# Designing an antibody Fv against an actinomycete AAA domain-containing protein

The target was an AAA domain-containing protein from Actinomycetes, possibly a single domain of it: MLIVLGGLPGTGKTTLARLLAARIGAVHLRVDTIEQAIVRSGLAQHPVGPVGYVVGYALAEEHLRQGLSVIAESVNPLSVTRDAWRATAVTASASSSTRPGGNRASRWARARQAF

The starting Fv, numbered sequentially along each chain: VH: EVQLQESGPSLVKPSQTLSLTCSVTGDSVSSLLRSWIRKFPGNKLEYMGYIESDGDTYYHPSLKSRISITRDTSKNQYYLQLNSVTTEDTATYYCASGRGYVWGAGTTVTVSS VL: DIVLTQSPATLSVTPGDSVSLSCRASQSVVAQFHWYQQKSHESPRLLIKYALLLMSGIPSRFSGSGSGTDFTLSINSVETEDFGMYFCQQALSDPVTFGGGTKLEIK

This is the structural model for those sequences.
């Protein structure tokens, strides 16, 4: 299953993702982490273009095909984030669910039913 | 190795129903999203629709009133049915996994009187 | 629907030349974008996924670049086996759409 967390920085999105990942044993993929690693390596400067998302899509697809659940986190608008990650889940023949970030961590059970 | 193979008629008359079968070997038909894609004369590709692992379907809006995609897990096959065909449905039809990660050999269907 | 415009429609080249094929999307596809090759009498084959990632078994002379709306497939030193049709695809939003194709042919 793919769970997508979108929304602005500072909304508690990362805290929610960590709680969900621990609860369900999911792989937590943060596009920001990938982009920071690229910038800190000296290979590029912000903005790094599509590379963070391309790496994120590829890793999510691989884990979903292995039957693992994935929580994908990025800062793009929720609708764009939903469409992009849903396409990745479709490619991996996996279900997906999208939710806003923030203090709504108790909504995990309903997220599994969002699609 | 996963293989997909289309079968069905090569000639269909206008107003009839086009029915094609995709036979899947090397994998379960329900393990991946299974799609139908067609290529018109002049090299235009159209993604017609798909059936997901859970049985949910998606159809191209222009085909939605006349297309059906179904499967039979016991035969490891999935199917295309296109109703009320016209000469504009003449194309090479491919079954495929996902968005086109694996393609069948293709079968050419001519719609003509 | 997201429209993909491929250019040029045809490239006539000699083996050993390097070429670039262009595909433009009518709106950003956030790297949900793929390249396919179809040789004569064959089915299409996925070359590059997510704009950048070469599929296993594809020669390293192929590469993809671009982002947002503008994408390029490059072939460094074309070989005789590379002649055929090339299609771009967006997979961001349904319906999934393809470009009109670029034919790569021997000069």
């Amino acid at each position: 299953m793919l769970i997508v967390l979108g929304g602005l920085p500072g909304t508690g999105k990362t805290t929610l993702a960590r709680l969900l990942a621990a609860r369900i044993g999911a792989v937590h993929l943060r596009v920001d982490t990938i982009e920071q690693a690229i910038v800190r390596s000296g290979l590029a400067q912000h903005p790094v273009g599509p590379v963070g998302y391309v790496v994120g899509y590829a890793l999510a697809e691989e884990h979903l095909r292995q039957g693992l659940s994935v929580i994908a986190e990025s800062v793009n608008p929720l609708s764009v984030t939903r469409d992009a990650w849903r396409a990745t889940a479709v490619t991996a023949s996996a279900s997906s669910s999208t939710r806003p970030g923030g203090n709504r961590a108790s909504r995990w059970a309903r997220a599994r039913q969002a699609f | 190795e996963v293989q997909l193979q289309e079968s069905g008629p090569s000639l269909v008359k206008p107003s009839q129903t086009l029915s094609l079968t995709c036979s899947v070997t090397g994998d379960s038909v329900s393990s991946l999203l299974r799609s139908w894609i067609r290529k018109f004369p002049g090299n235009k590709l159209e993604y017609m629709g798909y059936i997901e692992s859970d049985g949910d379907t998606y159809y191209h809006p222009s085909l939605k009133s006349r297309i059906s995609i179904t499967r039979d897990t016991s035969k490891n096959q999935y199917y295309l049915q296109l109703n009320s065909v016209t000469t504009e449905d003449t194309a090479t039809y491919y079954c495929a996994s996902g968005r086109g990660y694996v393609w069948g050999a293709g079968t050419t269907v001519t719609v003509s009187s | 629907d997201i429209v993909l415009t491929q250019s040029p429609a045809t490239l006539s080249v000699t083996p050993g030349d390097s070429v670039s094929l262009s595909c433009r999307a009518s709106q950003s596809v956030v790297a949900q974008f793929h390249w396919y090759q179809q040789k004569s009498h064959e089915s299409p084959r996925l070359l590059i996924k997510y704009a950048l990632l070469l599929m296993s078994g594809i020669p390293s002379r192929f590469s993809g670049s671009g982002s947002g709306t503008d994408f390029t497939l490059s072939i460094n030193s074309v070989e005789t086996e590379d002649f055929g049709m090339y299609f771009c695809q967006q997979a961001l939003s349904d319906p999934v759409t393809f470009g009109g194709g670029t034919k790569l042919e021997i000069k």

All structures and outcomes here are model predictions, not experimental measurements.

1. Per the model, light-chain A91P probably boosted affinity by a large margin. In CDR-L3, Ala91 had only grazed target Ala87, and proline did the same. The new contact was elsewhere, between heavy-chain Val2 and target Ser97. Proline restricts the backbone and may have steadied the loop, but the contacts do not explain so large a gain. This mutant became the incumbent, the best design so far and the base for further substitutions.

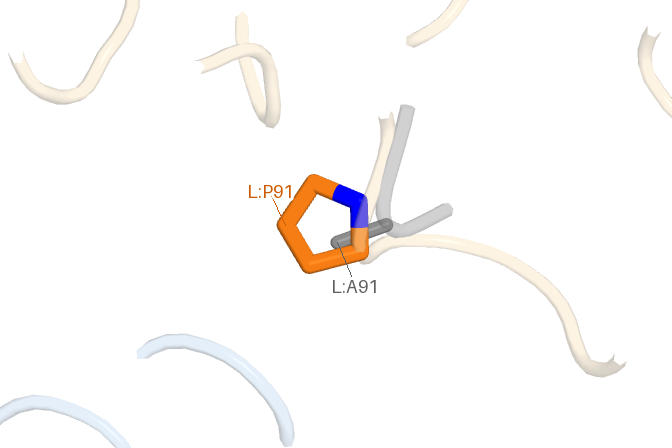
Light-chain A91P, with the old binder laid onto the new pose and the old side chain gray, the new one orange and target residues blue in close-ups, though none is near enough to be drawn here. Here and below, any dashes link polar atoms that lie close in one sampled model; a bond that most other predictions lack is treated as absent in the text.

2. Heavy-chain L33T + Y101W was expected to lower affinity sharply. Leu33 in CDR-H1 had packed against target Val90, and Tyr101 in CDR-H3 against target Thr91, Ala94, Ser95 and Thr98. The mutant could not be placed on the target with confidence. Threonine offers less nonpolar surface than leucine, and tryptophan needs more room than tyrosine, so either could have been responsible. The incumbent stayed.

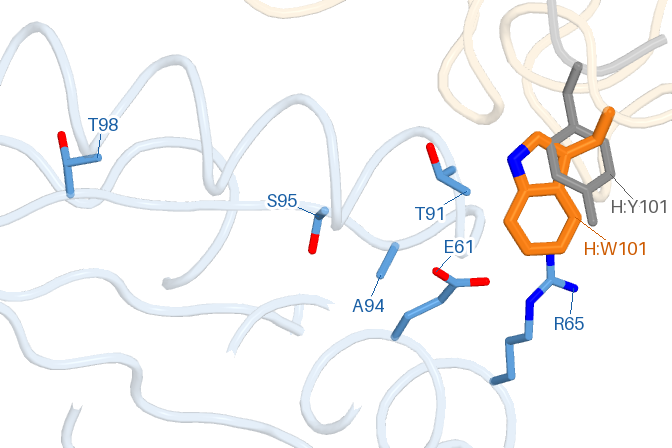
Heavy-chain Y101W with target Glu61, Arg65, Thr91, Ala94, Ser95 and Thr98.

3. With the incumbent as the baseline, heavy-chain L32I + E52L raised predicted affinity. The pose shifted, and CDR-H1 position 32 moved from target Ser93 and Ala94 to pack against Arg65. In CDR-H2, Glu52 gave up a salt bridge with target Arg86, leaving a leucine that brushed Val90 and Ser93. Heavy-chain Leu33 gained packing on target Thr91 and a backbone hydrogen bond to Ser93, while heavy-chain Tyr50 settled against Val90. Heavy-chain Arg99 no longer sat near the like-charged target Arg86. The new fit apparently outweighed the lost salt bridge and the lost packing on target Ala94 and Ser97. Neither substitution could be credited alone, and both were carried forward.

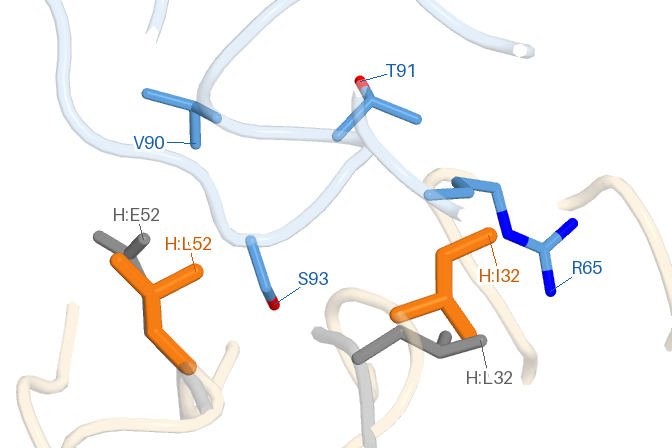
Heavy-chain L32I + E52L with target Arg65, Val90, Thr91 and Ser93, the old binder laid onto the new pose.

4. Modelled binding after heavy-chain D27Q was weaker. Asp27 in CDR-H1 had formed a salt bridge with target Arg65, which the neutral glutamine hardly reached. Heavy-chain Ser53 also lost its backbone hydrogen bond to target Ser93, although heavy-chain Arg99 gained a bond to the backbone of target Ala87. The likely lesson was that a negative charge near Arg65 helped. Asp27 was retained.

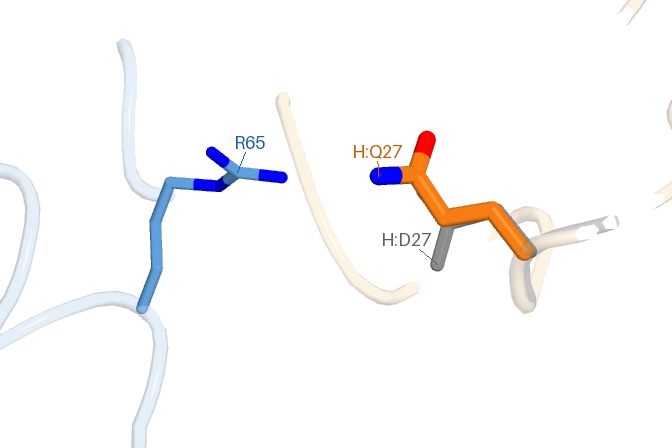
Heavy-chain D27Q with target Arg65.

5. The predicted interaction made by the heavy-chain L52I mutant kept about the strength of the incumbent's. Leucine had lain at the edge of target Val90 and Ser93, and isoleucine packed on Ser93. The two side chains share a size and a nonpolar character, and this spot seemed indifferent to where they branch. With nothing gained, Leu52 stayed.

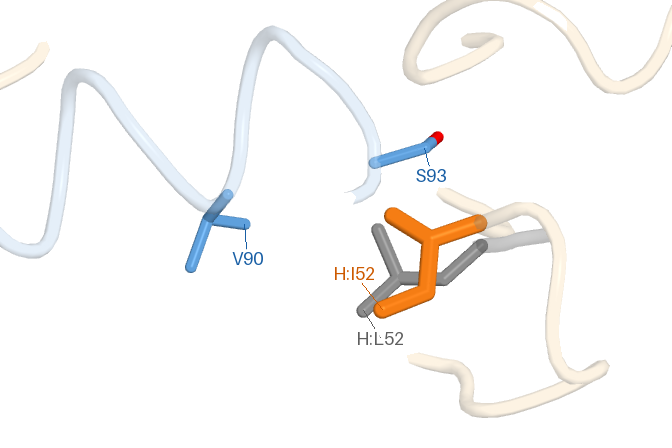
Heavy-chain L52I with target Val90 and Ser93.

6. For heavy-chain I32K + light-chain V30S, we'd expect weaker binding than the incumbent's. Where Ile32 had packed on target Arg65, lysine put one positive charge beside another. In CDR-L1, Ser30 kept valine's backbone hydrogen bond to target Tyr57 and added a further bond to it, but lost the packing on Val80. Heavy-chain Ser53 also lost its bond to the backbone of target Ser93. Charge repulsion was a plausible cause, though the pairing left the blame unsettled. Neither substitution was kept.

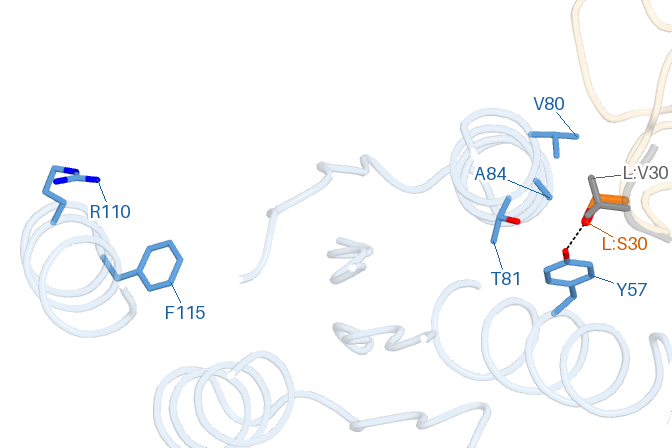
Light-chain V30S with target Tyr57, Val80, Thr81, Ala84, Arg110 and Phe115.

7. Per the model, heavy-chain I32Q + light-chain Q32Y probably lowered affinity a great deal. Heavy-chain Ile32 had rested on target Arg65. Light-chain Gln32, in CDR-L1, had packed on target Tyr57 and Ala84 and hydrogen-bonded to Thr88 and the Ala84 backbone. No reliable pose emerged for the mutant. A bulky tyrosine would struggle to reproduce the bonds of a glutamine amide lying against a helix, but the heavy-chain change could also have contributed. The incumbent stood.

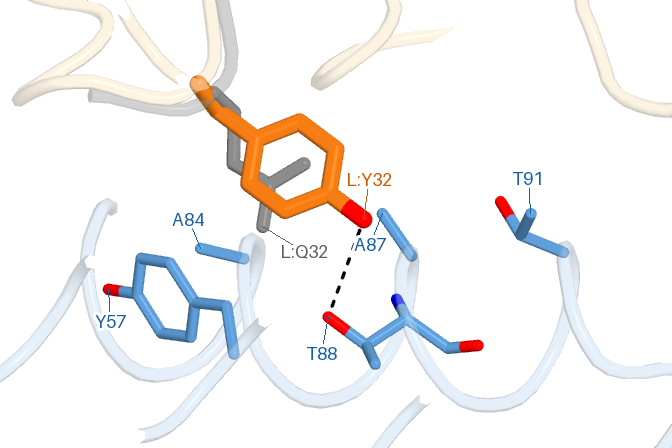
Light-chain Q32Y with target Tyr57, Ala84, Ala87, Thr88 and Thr91.

8. Heavy-chain S53A + light-chain V30I was expected to lower affinity. Ser53 in CDR-H2 had hydrogen-bonded to target Ser93 through both its backbone and its hydroxyl, whereas alanine made only glancing contact. Light-chain Ile30 preserved valine's contacts with target Tyr57 and Val80 and added packing on Tyr53. Heavy-chain Arg99 also gained a bond to the target Ala87 backbone. The lost serine bonds looked the likelier cause, although neither change was tested alone. Both were dropped.

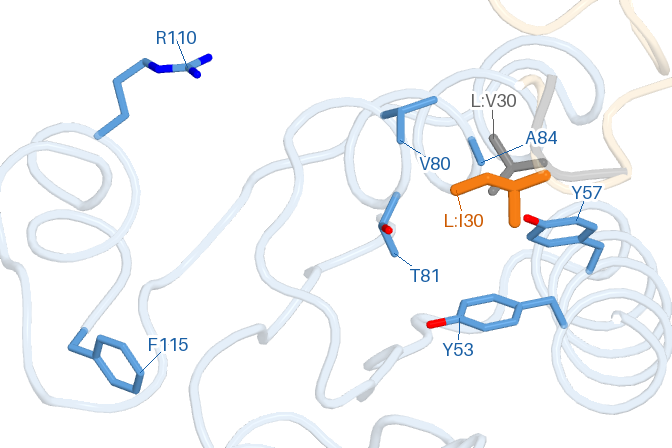
Light-chain V30I with target Tyr53, Tyr57, Val80, Thr81, Ala84, Arg110 and Phe115.

9. Against the incumbent, heavy-chain S53Y lowered predicted affinity steeply. Tyrosine packed on target Ser93 but made none of serine's hydrogen bonds to it. The pose shifted, and heavy-chain Leu33 lost its packing on target Thr91. Together with the alanine mutant, this suggested that position 53 needed a small polar side chain, since tyrosine's hydroxyl sits too far out to stand in for serine's. Ser53 remained.

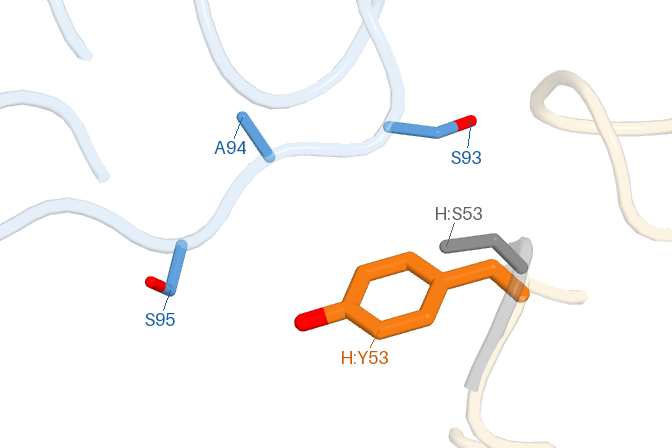
Heavy-chain S53Y with target Ser93, Ala94 and Ser95.

10. Computed binding after heavy-chain Y101F + light-chain D94S was much weaker. In the incumbent's pose, Tyr101 hydrogen-bonded to target Glu61 and packed on Glu61 and Thr91. Phenylalanine, lacking the hydroxyl, kept only the Thr91 contact, and heavy-chain Ser53 lost its backbone bond to target Ser93. Light-chain position 94, in CDR-L3, had no persistent target contact as either residue. That pointed to losing a polar contact at 101 with nothing in return, though an indirect effect of D94S could not be excluded. The pair was discarded.

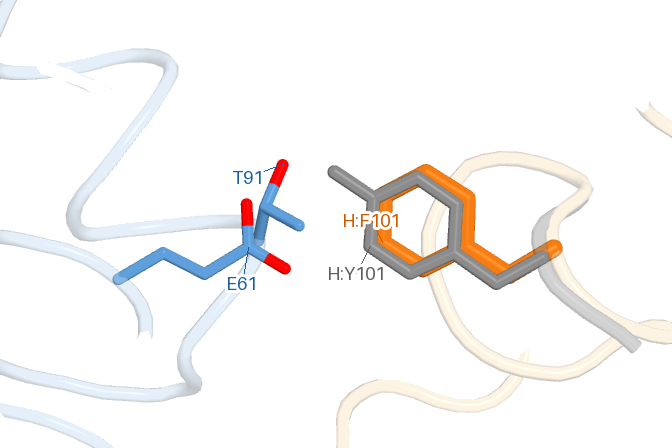
Heavy-chain Y101F with target Glu61 and Thr91.

11. The modelled interaction made by the light-chain V30D mutant gained strength over the incumbent's. Valine had packed on target Val80 and bonded to Tyr57 through its backbone. Aspartate instead hydrogen-bonded to Tyr57 and Thr81 and packed on Tyr57 and Ala84. Nearby, light-chain Gln32 traded packing on target Tyr57 for Ala87, and light-chain Tyr50 gained packing on target Ala58 and Glu61. A short carboxylate seems well suited to linking the hydroxyls of Tyr57 and Thr81, which neither serine nor isoleucine had done. This mutant became the incumbent.

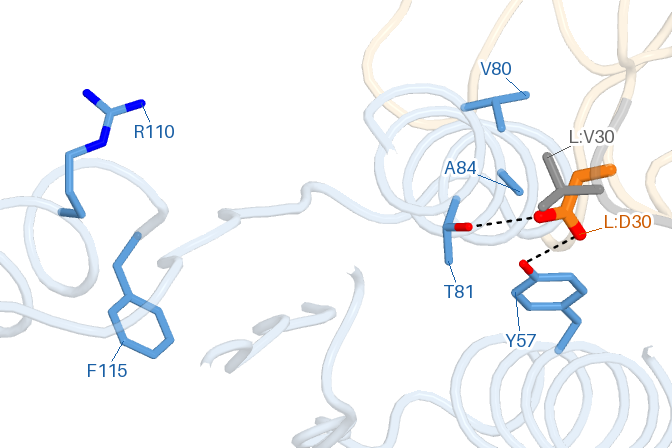
Light-chain V30D with target Tyr57, Val80, Thr81, Ala84, Arg110 and Phe115.

12. For heavy-chain Y101R, we'd expect far weaker binding than the incumbent's. Arginine might have paired with target Glu61, but it lay against the like-charged Arg65 and lost tyrosine's contacts with Glu61 and Thr91. Heavy-chain Leu33 lost its packing and backbone bond with target Thr91, and heavy-chain Ser53 its backbone bond to target Ser93. The substitution appeared to exchange useful contacts for repulsion, so Tyr101 stayed.

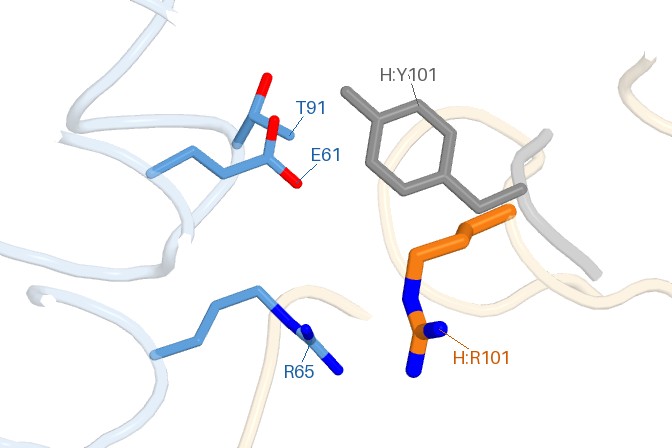
Heavy-chain Y101R with target Glu61, Arg65 and Thr91.

13. Per the model, light-chain V29L + L92F probably reduced affinity. Position 29 in CDR-L1 only skimmed target Val80 as either residue. In CDR-L3, Phe92 packed on target Val80, Asp83 and Ala84, just as leucine had. The extra bulk won no new partners, and the contacts leave the decline unexplained. Neither substitution was adopted.

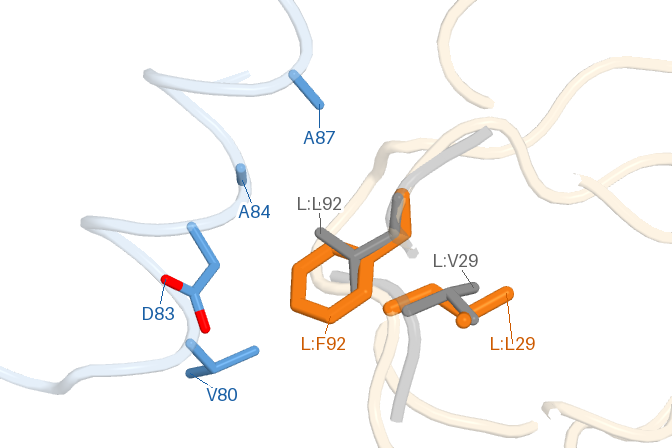
Light-chain V29L + L92F with target Val80, Asp83, Ala84 and Ala87.

14. Light-chain L53Y was expected to lower affinity severely. Leu53 in CDR-L2 had packed on target Val54, a nonpolar helix residue also covered by light-chain Tyr50 and Leu52. With tyrosine there, the predicted binding arrangement became uncertain. A long, rigid ring may not have fitted this shared patch, but that is only an inference from the incumbent's structure. Leu53 was retained.

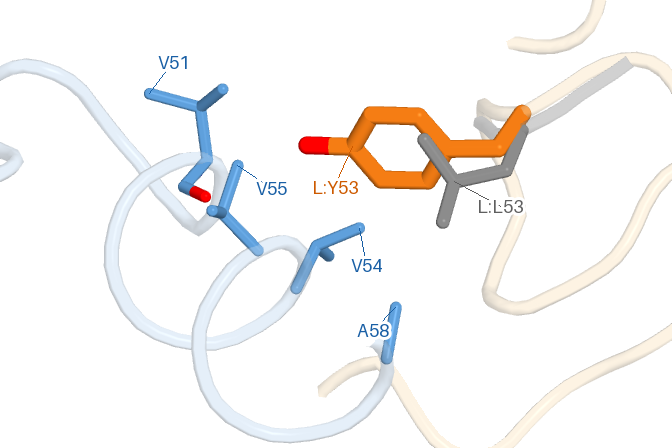
Light-chain L53Y with target Val51, Val54, Val55 and Ala58, the mutant laid onto the earlier design's pose.

15. With the incumbent as the baseline, heavy-chain Y101E left predicted affinity about level. Glutamate gave up tyrosine's contacts and sat near the like-charged target Glu61, but it formed a salt bridge with Arg65. Heavy-chain Leu33 lost its hold on target Thr91, heavy-chain Ser53 rearranged its bonding to target Ser93, and light-chain Lys49 came near target Arg65. The salt bridge presumably offset the costs, in marked contrast to arginine at this position. Tyrosine's bond to Glu61 thus looked replaceable, given another favorable polar contact. The incumbent was unchanged.

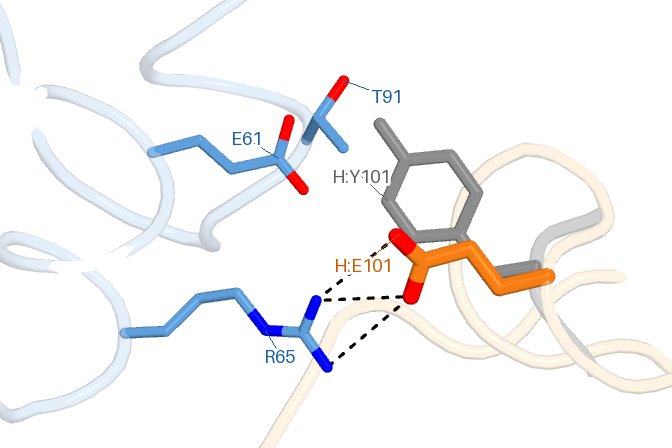
Heavy-chain Y101E with target Glu61, Arg65 and Thr91.

16. Predicted binding after heavy-chain L33H + light-chain S28Y was weaker. His33 kept leucine's packing on target Thr91 and its backbone bond to Ser93. However, it replaced the packing on Val90 with a hydrogen bond to that residue's backbone, and lost the backbone-to-backbone bond with Thr91. In CDR-L1, Tyr28 packed on target Val80, which serine had scarcely reached, while light-chain Asp30 lost its bond to target Thr81. Either loss could have mattered, and added packing from heavy-chain Arg99 and light-chain Ala31 evidently did not compensate. Both substitutions were left behind.

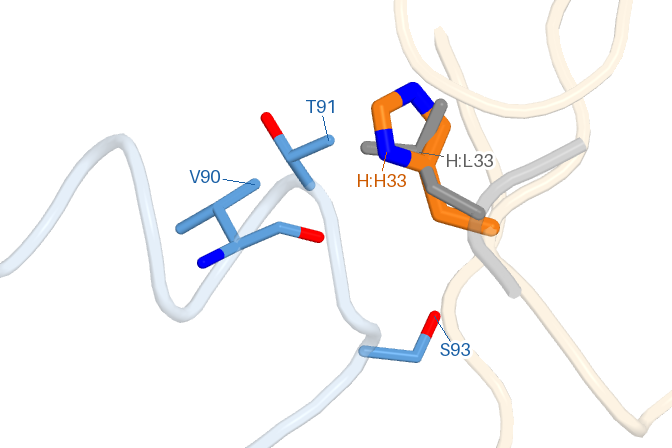
Heavy-chain L33H with target Val90, Thr91 and Ser93.

17. The computed interaction made by the heavy-chain L52A mutant lost a great deal of strength against the incumbent's. Leucine had touched target Val90 and Ser93 only lightly, and alanine still grazed Ser93. The larger changes were elsewhere: heavy-chain Leu33 lost its backbone bond with target Thr91, heavy-chain Ser53 its bond to the target Ser93 backbone, and light-chain Tyr50 its packing on target Glu61. Since isoleucine had been tolerated, bulk at position 52 probably supported the neighboring binder residues. Leu52 stayed.

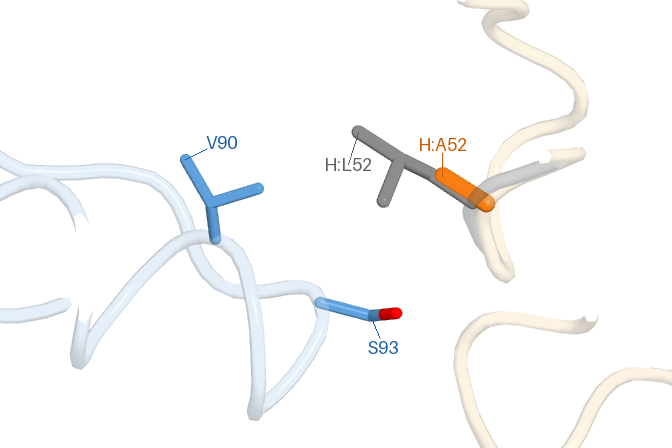
Heavy-chain L52A with target Val90 and Ser93.

The best design overall was mutant 11, carrying heavy-chain L32I + E52L and light-chain V30D + A91P. It had a confidently modelled interface and was predicted to bind far more strongly than the starting Fv.

Its sequence was: VH: EVQLQESGPSLVKPSQTLSLTCSVTGDSVSSILRSWIRKFPGNKLEYMGYILSDGDTYYHPSLKSRISITRDTSKNQYYLQLNSVTTEDTATYYCASGRGYVWGAGTTVTVSS VL: DIVLTQSPATLSVTPGDSVSLSCRASQSVDAQFHWYQQKSHESPRLLIKYALLLMSGIPSRFSGSGSGTDFTLSINSVETEDFGMYFCQQPLSDPVTFGGGTKLEIK

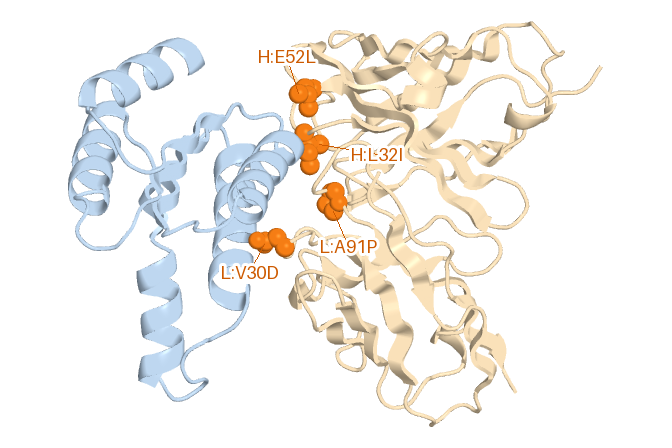
The whole final complex, with the target pale blue, the binder pale orange and the side chains that differ from the start as orange spheres.

For this largely helical site, the predictions favored a light chain combining short polar side chains with moderate nonpolar ones. Asp30 linked target Tyr57 and Thr81, and Gln32 bonded to target Thr88 and the Ala84 backbone. Leu53 covered target Val54, and Leu92 covered Val80, Asp83 and Ala84. Light-chain Lys49 and Tyr50 engaged target Glu61, though neither was varied. Proline was strongly favored at light-chain 91 despite little direct contact.

On the heavy chain, the predictions favored Leu33 against target Val90 and Thr91, a small hydrogen-bonding Ser53 at target Ser93, and leucine or isoleucine at position 52. Near target Arg65, they favored the acidic Asp27, with Ile32 providing packing. Position 101 needed a polar partner on the target, either Glu61 for tyrosine or Arg65 for glutamate.

The predictions argued against positive charge beside target Arg65, shrinking heavy-chain 52 to alanine, and tyrosine at position 53 of either chain. Mutants with new aromatic rings at light-chain 28, 32 or 92 also fared worse, though each carried a second substitution.